# A nanobody against a cyanobacterial peptide ABC transporter substrate-binding protein

The starting design was a 114-residue nanobody that sat across the strands and an adjoining loop of its target, a peptide ABC transporter substrate-binding protein from Cyanobacteriota. All structures here were modelled, and every verdict on binding is a prediction drawn from scoring those models, not a measurement.

Target, possibly a single domain of the protein: MSHCFLESPHSSPVEENPSPATLPERERLQVLLIGSRDGVIETIHNLHRRGFAEVGAWSPLLPAPDLGEVMSILTRYRKREG

Starting design: QVQLVESGGGLVQAGGSLRLSCAASGSIESMPFIGWYRQAPGKQRELVAAIVLQSMIMYADSVKGRFTLSRDNAKNTVYLQMNSLKPEDTAVYYCNVYDGSLYWGQGTQVTVSS

This is the structural model for those sequences.
């Protein structure tokens, strides 16, 4: 299960790179959390305790396609460095 | 502030088709969540189909193979093509987006007669 969309390649430009003018200094990172209501809430709090994100930074709980599941989305920005 | 206007609902016989539209007042291309929910009388609102993180399309099991979600970013519009409609698809259909806040349309009624 290697190449098929496990890594939608964020293209691999290699040599003809007009950066840094074309690479933003910060990049958007999106996190999707899906599971039971209690599981999603517990995980959001656990990530907060670990310093990952504020509890209020996550979207409101959205119903997921499977009955009884919810999802939440976090958008954050990180500094590009490597 | 995003405004959403749904259209395309109506009365249709079982087996028929409808196309719902949701026009947004702003750009939808980068939104983390764009979706359709429905609510039938006496039931909880349920997810029908959604575009998540700009590219992942999800469908409820009850509509897979019959409904198709698409969008036109130039028109800031999301479409739900509903084919092979059944009476159990009767509901008010709501467009919903998340872009830092949740925004909902007013809903459009879909009624499928047997």
């Amino acid at each position: 299960m290697s190449h098929c969309f496990l890594e939608s390649p964020h293209s691999s430009p290699v040599e003809e790179n007009p950066s840094p003018a074309t690479l933003p200094e910060r990049e958007r990172l999106q996190v999707l959390l899906i599971g039971s209501r209690d599981g999603v809430i517990e995980t959001i709090h656990n990530l907060h305790r670990r310093g990952f994100a504020e509890v209020g930074a996550w979207s409101p709980l959205l119903p997921a396609p499977d009955l009884g599941e919810v999802m939440s989305i976090l958008t954050r920005y990180r500094k590009r460095e490597g | 502030q995003v405004q959403l206007v749904e259209s395309g609902g109506g009365l249709v016989q079982a087996g028929g088709s409808l196309r719902l539209s949701c026009a947004a007042s702003g750009s939808i291309e980068s939104m983390p969540f764009i979706g359709w929910y429905r609510q039938a009388p006496g039931k909880q609102r349920e997810l029908v189909a959604a575009i998540v993180l700009q590219s992942m399309i999800m469908y409820a099991d009850s509509v897979k193979g019959r409904f198709t979600l698409s969008r036109d970013n130039a028109k800031n519009t999301v479409y739900l093509q509903m084919n092979s409609l059944k009476p159990e698809d009767t509901a008010v259909y709501y467009c919903n987006v998340y872009d830092g806040s949740l925004y909902w349309g007013q809903g459009t009624q879909v009624t499928v007669s047997s």

Numbering is sequential along each chain and follows no antibody scheme. In the binder's CDR1, Ser30 made a backbone hydrogen bond to target Arg28, Pro32 rested on Ile73, and Phe33 lay against Leu62 and Met71. In CDR2, Val52 met target Leu32 and Met71, Leu53 covered Gln30, Leu32 and Ile73, and Gln54 hydrogen-bonded to Arg28 and Gln30.

Along the target's loop, CDR3 placed Tyr98 on Ser59 and Pro60, and Leu102 on Pro60. Binder Tyr37, Leu47 and Met58 lined the stretch from Pro63 to Pro65. Each trial mutated the incumbent, the best design so far.

## CDR3 and its partner loops

Trial 1, Pro32Lys + Leu102Pro, was far inferior to the starting design by the score. No reliable pose emerged, so contacts could not explain the result. A charge beside target Ile73 and a proline constraining CDR3 were both plausible liabilities.

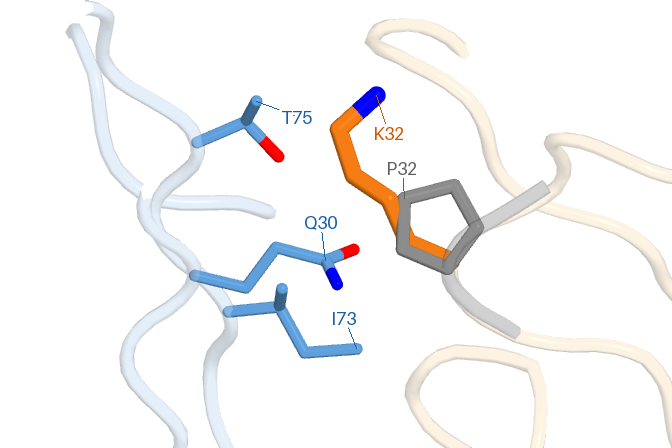
Pro32Lys, overlaid on the earlier pose near target Gln30, Ile73 and Thr75, with the old side chain gray, the new one orange and target residues blue. The close-ups each come from a single predicted structure, whose polar contacts are dashed; the text follows the consensus of the predictions, so the two can differ.

Trial 2, Ser30Thr + Tyr98Trp, was computed to be unfavorable. Threonine kept the backbone bond to target Arg28, and tryptophan reached Ile73 while retaining Ser59 and Pro60. Wider contact thus brought no advantage, for reasons the contacts did not reveal.

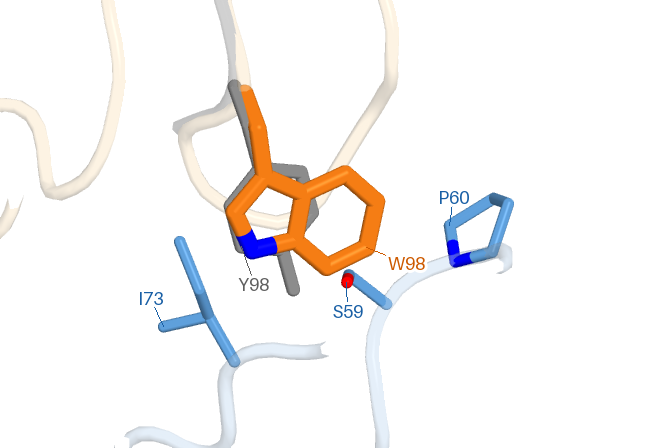
Tyr98Trp near target Ser59, Pro60 and Ile73, with the old binder overlaid on the new pose.

In trial 3, Leu53Ile + Tyr98Phe proved far inferior by the score. Phenylalanine preserved tyrosine's contacts, but isoleucine touched only target Gln30, giving up Leu32 and Ile73. Binder Ser30 also lost its bond to Arg28. Branching nearer the backbone may have kept residue 53 from the hydrophobic face of the strands.

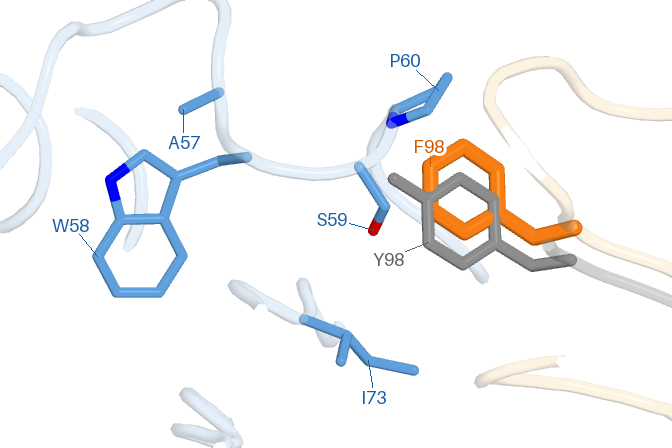
Tyr98Phe beside target Ser59, Pro60 and Ile73.

Trial 4 brought Ser30Trp + Pro32Leu, computed to be strongly unfavorable. The binder could not be placed with confidence. Added bulk near target Arg28 and Ile73, or the loss of proline's rigidity, may have disturbed CDR1.

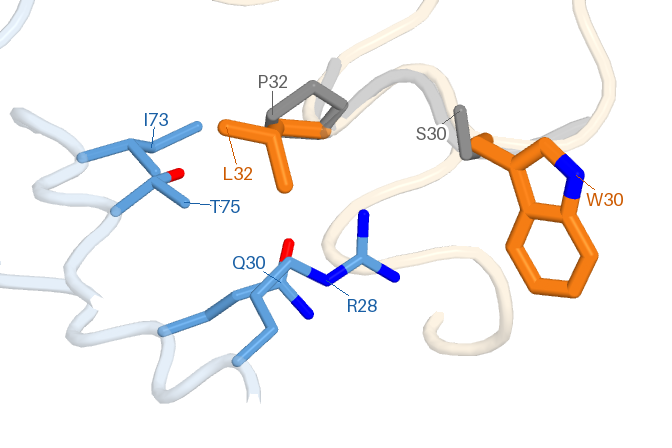
Ser30Trp + Pro32Leu, overlaid on the earlier pose near target Arg28, Gln30 and Ile73.

Pro32Ser + Tyr98Ser, in trial 5, was far inferior by the score and gave no dependable pose. Small polar side chains were probably poor substitutes for the rings that had covered target Ile73, Ser59 and Pro60.

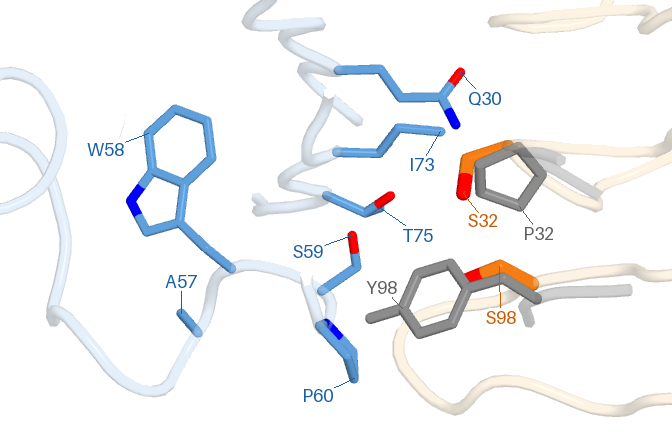
Pro32Ser + Tyr98Ser near target Ser59, Pro60 and Ile73.

Trial 6, Ser55Ile + Tyr98Trp, was computed to be strongly unfavorable. Residue 55 had no stable target contact before or after, and tryptophan kept tyrosine's partners. However, binder Gln54 lost its hydrogen bond to target Gln30, suggesting an indirect disturbance of CDR2.

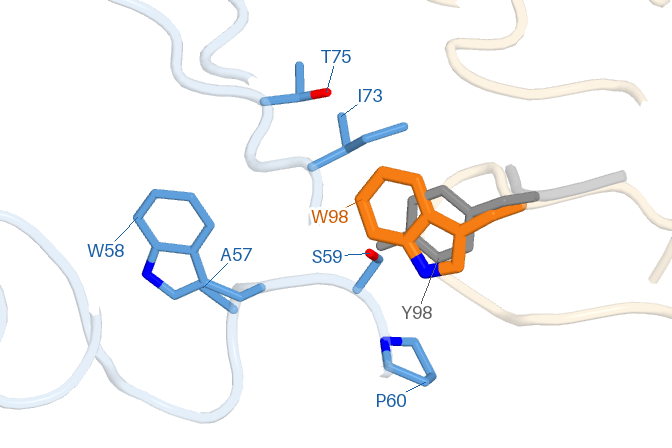
Tyr98Trp beside target Ser59, Pro60, Ile73 and Thr75.

## The surface around target Leu62 and Met71

In trial 7, Phe33Trp + Tyr98Phe was superior by the score and became the incumbent. Tryptophan kept target Leu62 and Met71 and added Pro63, while phenylalanine held Ser59 and Pro60 without a hydroxyl. The pose shifted, bringing binder Met58 onto target Ala64. Aromatic faces pack well against proline, so the larger indole was a plausible source of the gain, although neither mutation was tested alone.

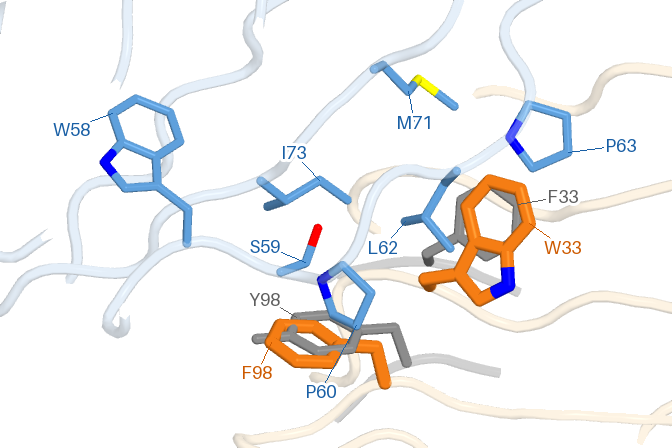
Phe33Trp + Tyr98Phe with target Ser59, Pro60, Leu62, Pro63 and Met71.

Trial 8, Val52Trp + Leu53Ser, was inferior to this new incumbent by the score. Residue 52 moved from target Met71 to Gln30, Val31 and Leu32, and serine replaced leucine's packing with a hydrogen bond to Gln30. As the binder shifted, its Trp33 left Leu62 and Pro63 for Ile73, which Pro32 vacated. The new contacts apparently did not repay those lost.

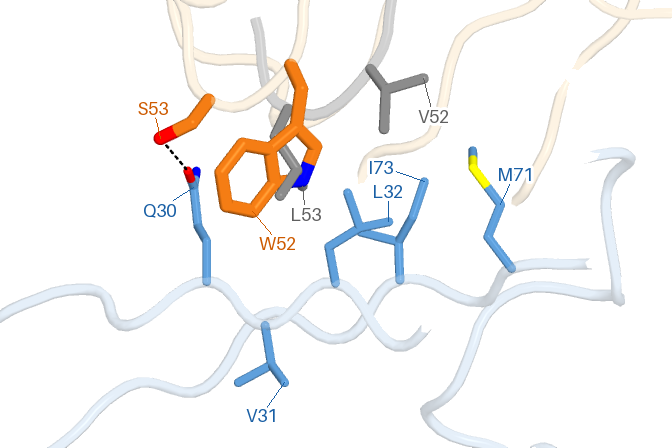
Val52Trp + Leu53Ser with target Gln30, Val31, Leu32 and Met71.

Leu53Pro + Leu102Asn, in trial 9, was computed to be strongly unfavorable. The pose was uncertain, but the mutations removed two leucines that had covered the target's strands and Pro60, and proline may also have strained CDR2.

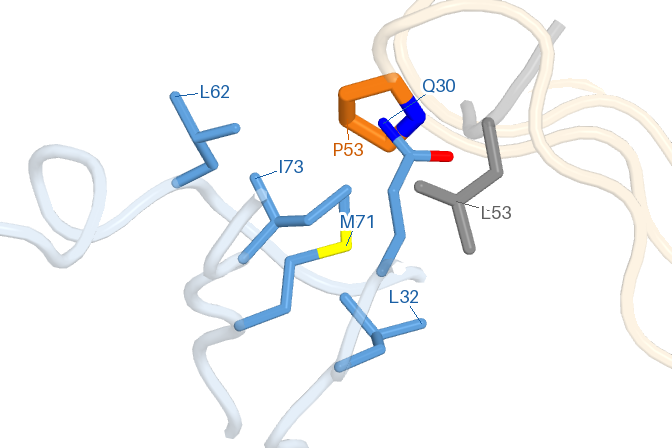
Leu53Pro near target Gln30, Leu32 and Ile73.

Trial 10 introduced Ser30Gln + Trp33Leu and was far inferior by the score. Glutamine added a hydrogen bond to target Arg28, but leucine held only Leu62, releasing Pro63 and Met71. In the altered pose, binder Met56 found Pro65 and Met71, while Gln54 lost target Gln30 and Phe98 lost Pro60. A broad ring at position 33 seemed to help seat the whole interface.

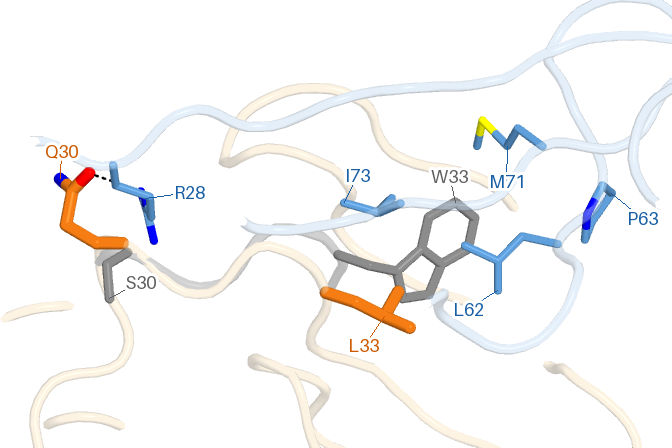
Ser30Gln + Trp33Leu with target Arg28, Leu62, Pro63 and Met71.

In trial 11, Trp33Ser + Leu102Phe was computed to be strongly unfavorable, with no trustworthy pose. Serine presumably could not span the nonpolar patch that tryptophan had covered. The effect of a ring in place of the leucine on target Pro60 remained unknown.

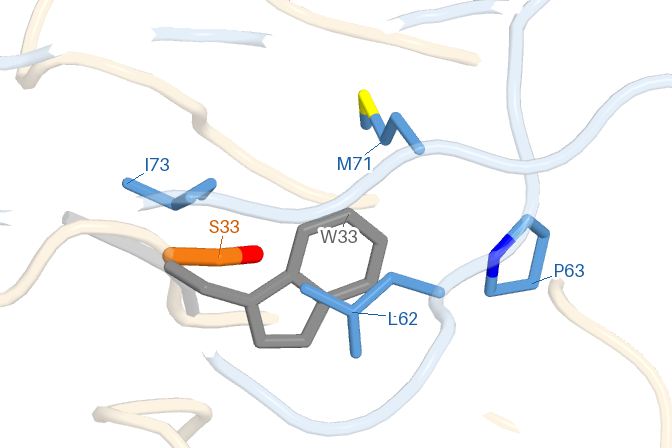
Trp33Ser, overlaid on the earlier pose near target Leu62, Pro63 and Met71.

## Target Arg28, Gln30 and the surface under CDR3

Trial 12, Trp33Gly + Gln54Gly, was far inferior by the score. The model settled on no convincing arrangement. The glycines removed both the indole and the amide that had bonded to target Arg28 and Gln30, and may have loosened both loops.

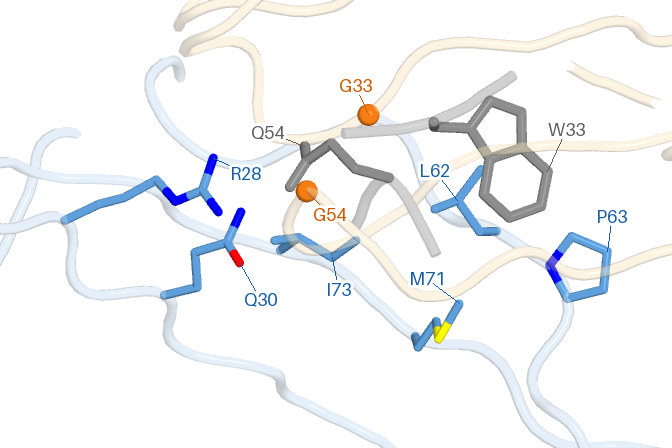
Trp33Gly + Gln54Gly near target Arg28, Gln30, Leu62 and Met71.

Gln54Glu + Phe98Ala, in trial 13, was computed to be strongly unfavorable. Glutamate exchanged glutamine's hydrogen bonds for a salt bridge with target Arg28, while alanine left Ser59 and Pro60 and only grazed Leu62. The binder moved, separating its Ser30 from Arg28, Met58 from Met71 and Leu102 from Pro60. Complementary charge was evidently not enough to offset these losses.

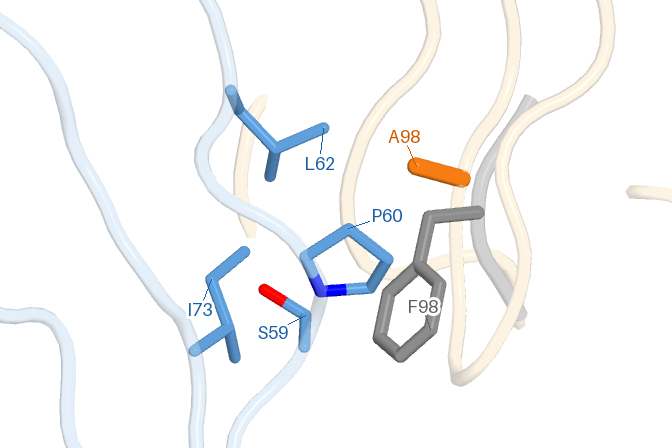
Phe98Ala near target Ser59, Pro60 and Leu62.

Trial 14, Leu53Arg + Gln54Glu, came out far inferior by the score. With the pose unresolved, one possible explanation was the cost of burying arginine where leucine had met target Leu32 and Ile73.

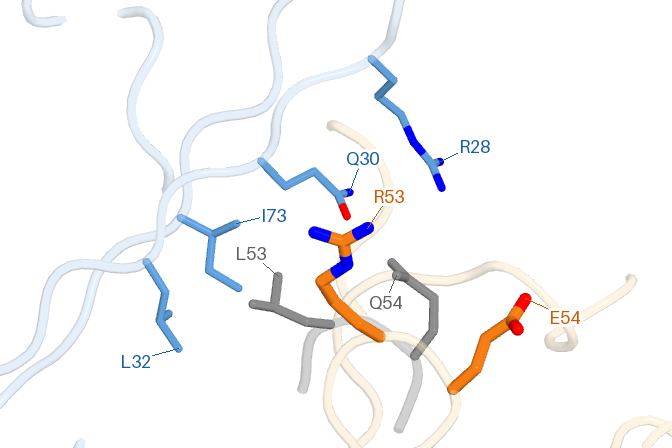
Leu53Arg + Gln54Glu near target Arg28, Gln30, Leu32 and Ile73.

In trial 15, Ser30Arg + Phe98Leu was computed to be favorable, and both mutations joined Trp33 in the incumbent. Arginine kept the backbone bond to target Arg28 and also packed against it despite their like charges, as arginines sometimes can. Leucine retained Ser59 and traded Pro60 for Ile73, a good aliphatic match. The pose shifted, with binder Leu102 gaining target Leu62 and Met58 losing Met71. The contributions of the two mutations could not be separated.

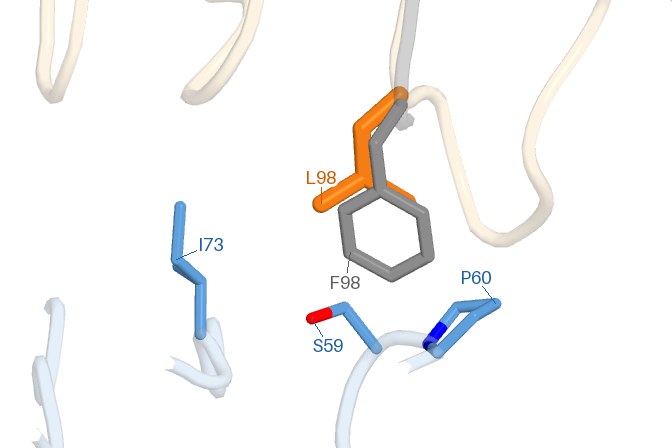
Phe98Leu near target Ser59, Pro60 and Ile73, with the old binder overlaid on the new pose.

Trial 16, Arg30Thr + Leu53Phe, was far inferior to that incumbent by the score. Threonine merely brushed target Arg28, without the backbone bond, and phenylalanine kept Gln30 and Leu32 but lost Ile73. Binder Trp33 gained Ile73, but it and Leu47 left Pro63, and Val52 left Met71. Since threonine had kept the backbone bond in trial 2, the bulkier ring at 53 may have contributed to the disruption.

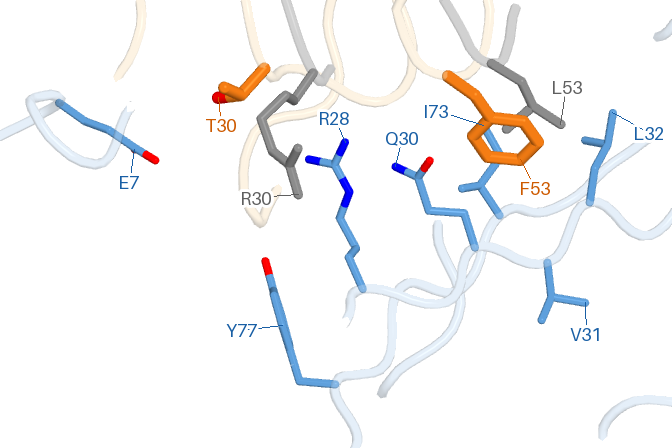
Arg30Thr + Leu53Phe with target Arg28, Gln30, Leu32 and Ile73.

Trp33Tyr + Val52Thr, in trial 17, was computed to be unfavorable. Tyrosine held target Leu62 and Met71 but not Pro63, while threonine kept Met71 and added Leu32. Binder Leu53 lost Ile73, and Gln54 lost its hydrogen bonds. Even conservative mutations seemed able to unsettle their neighbours.

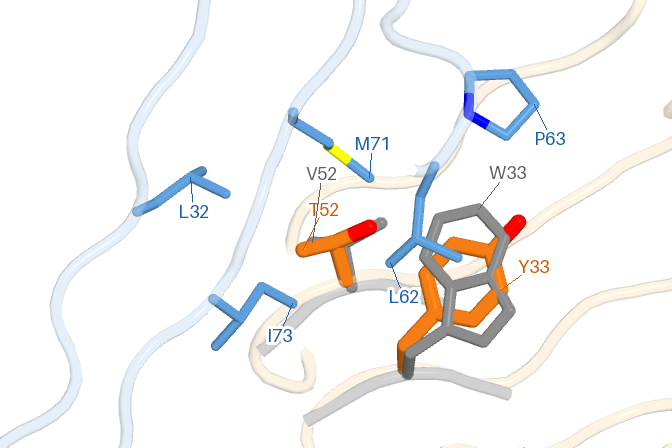
Trp33Tyr + Val52Thr with target Leu32, Leu62, Pro63 and Met71.

## The interface as a whole

The best design came from trial 15 and carried Ser30Arg + Phe33Trp + Tyr98Leu relative to the start. It was far superior to the starting design by the score, and its interface was predicted with confidence.

Final design: QVQLVESGGGLVQAGGSLRLSCAASGSIERMPWIGWYRQAPGKQRELVAAIVLQSMIMYADSVKGRFTLSRDNAKNTVYLQMNSLKPEDTAVYYCNVLDGSLYWGQGTQVTVSS

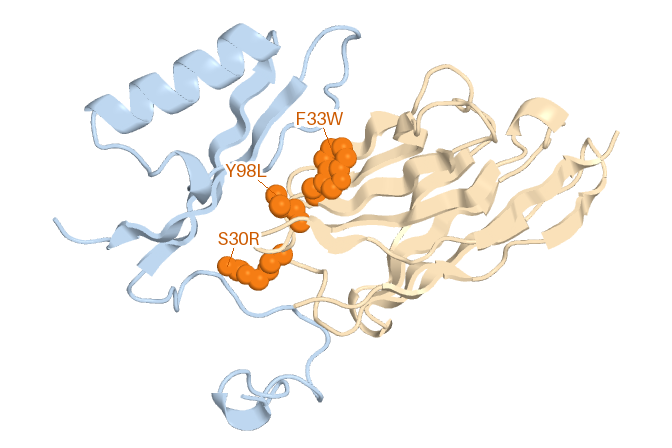
The final complex, with the target pale blue, the binder pale orange and the side chains from Ser30Arg + Phe33Trp + Tyr98Leu as orange spheres.

The predictions favored a closely fitted hydrophobic centre with a polar edge. At the centre, they preferred tryptophan at binder position 33 over target Leu62, Pro63 and Met71, and leucine at 53 across Gln30, Leu32 and Ile73, supported by binder Pro32 and Val52. CDR3 did best with a moderately sized nonpolar residue at 98, leucine or phenylalanine, and with Leu102 retained. At the edge, the best design kept Gln54 bonded to target Arg28 and Gln30, while its Arg30 met Arg28 through both backbone and side chain.

The predictions disfavored designs that shrank residue 33, replaced Pro32, Val52, Leu53 or Gln54, or put tryptophan or a very small residue at 98. They did not reward a new hydrogen bond or salt bridge that came with lost packing. Because every trial paired two mutations, these preferences for individual positions remain inferences.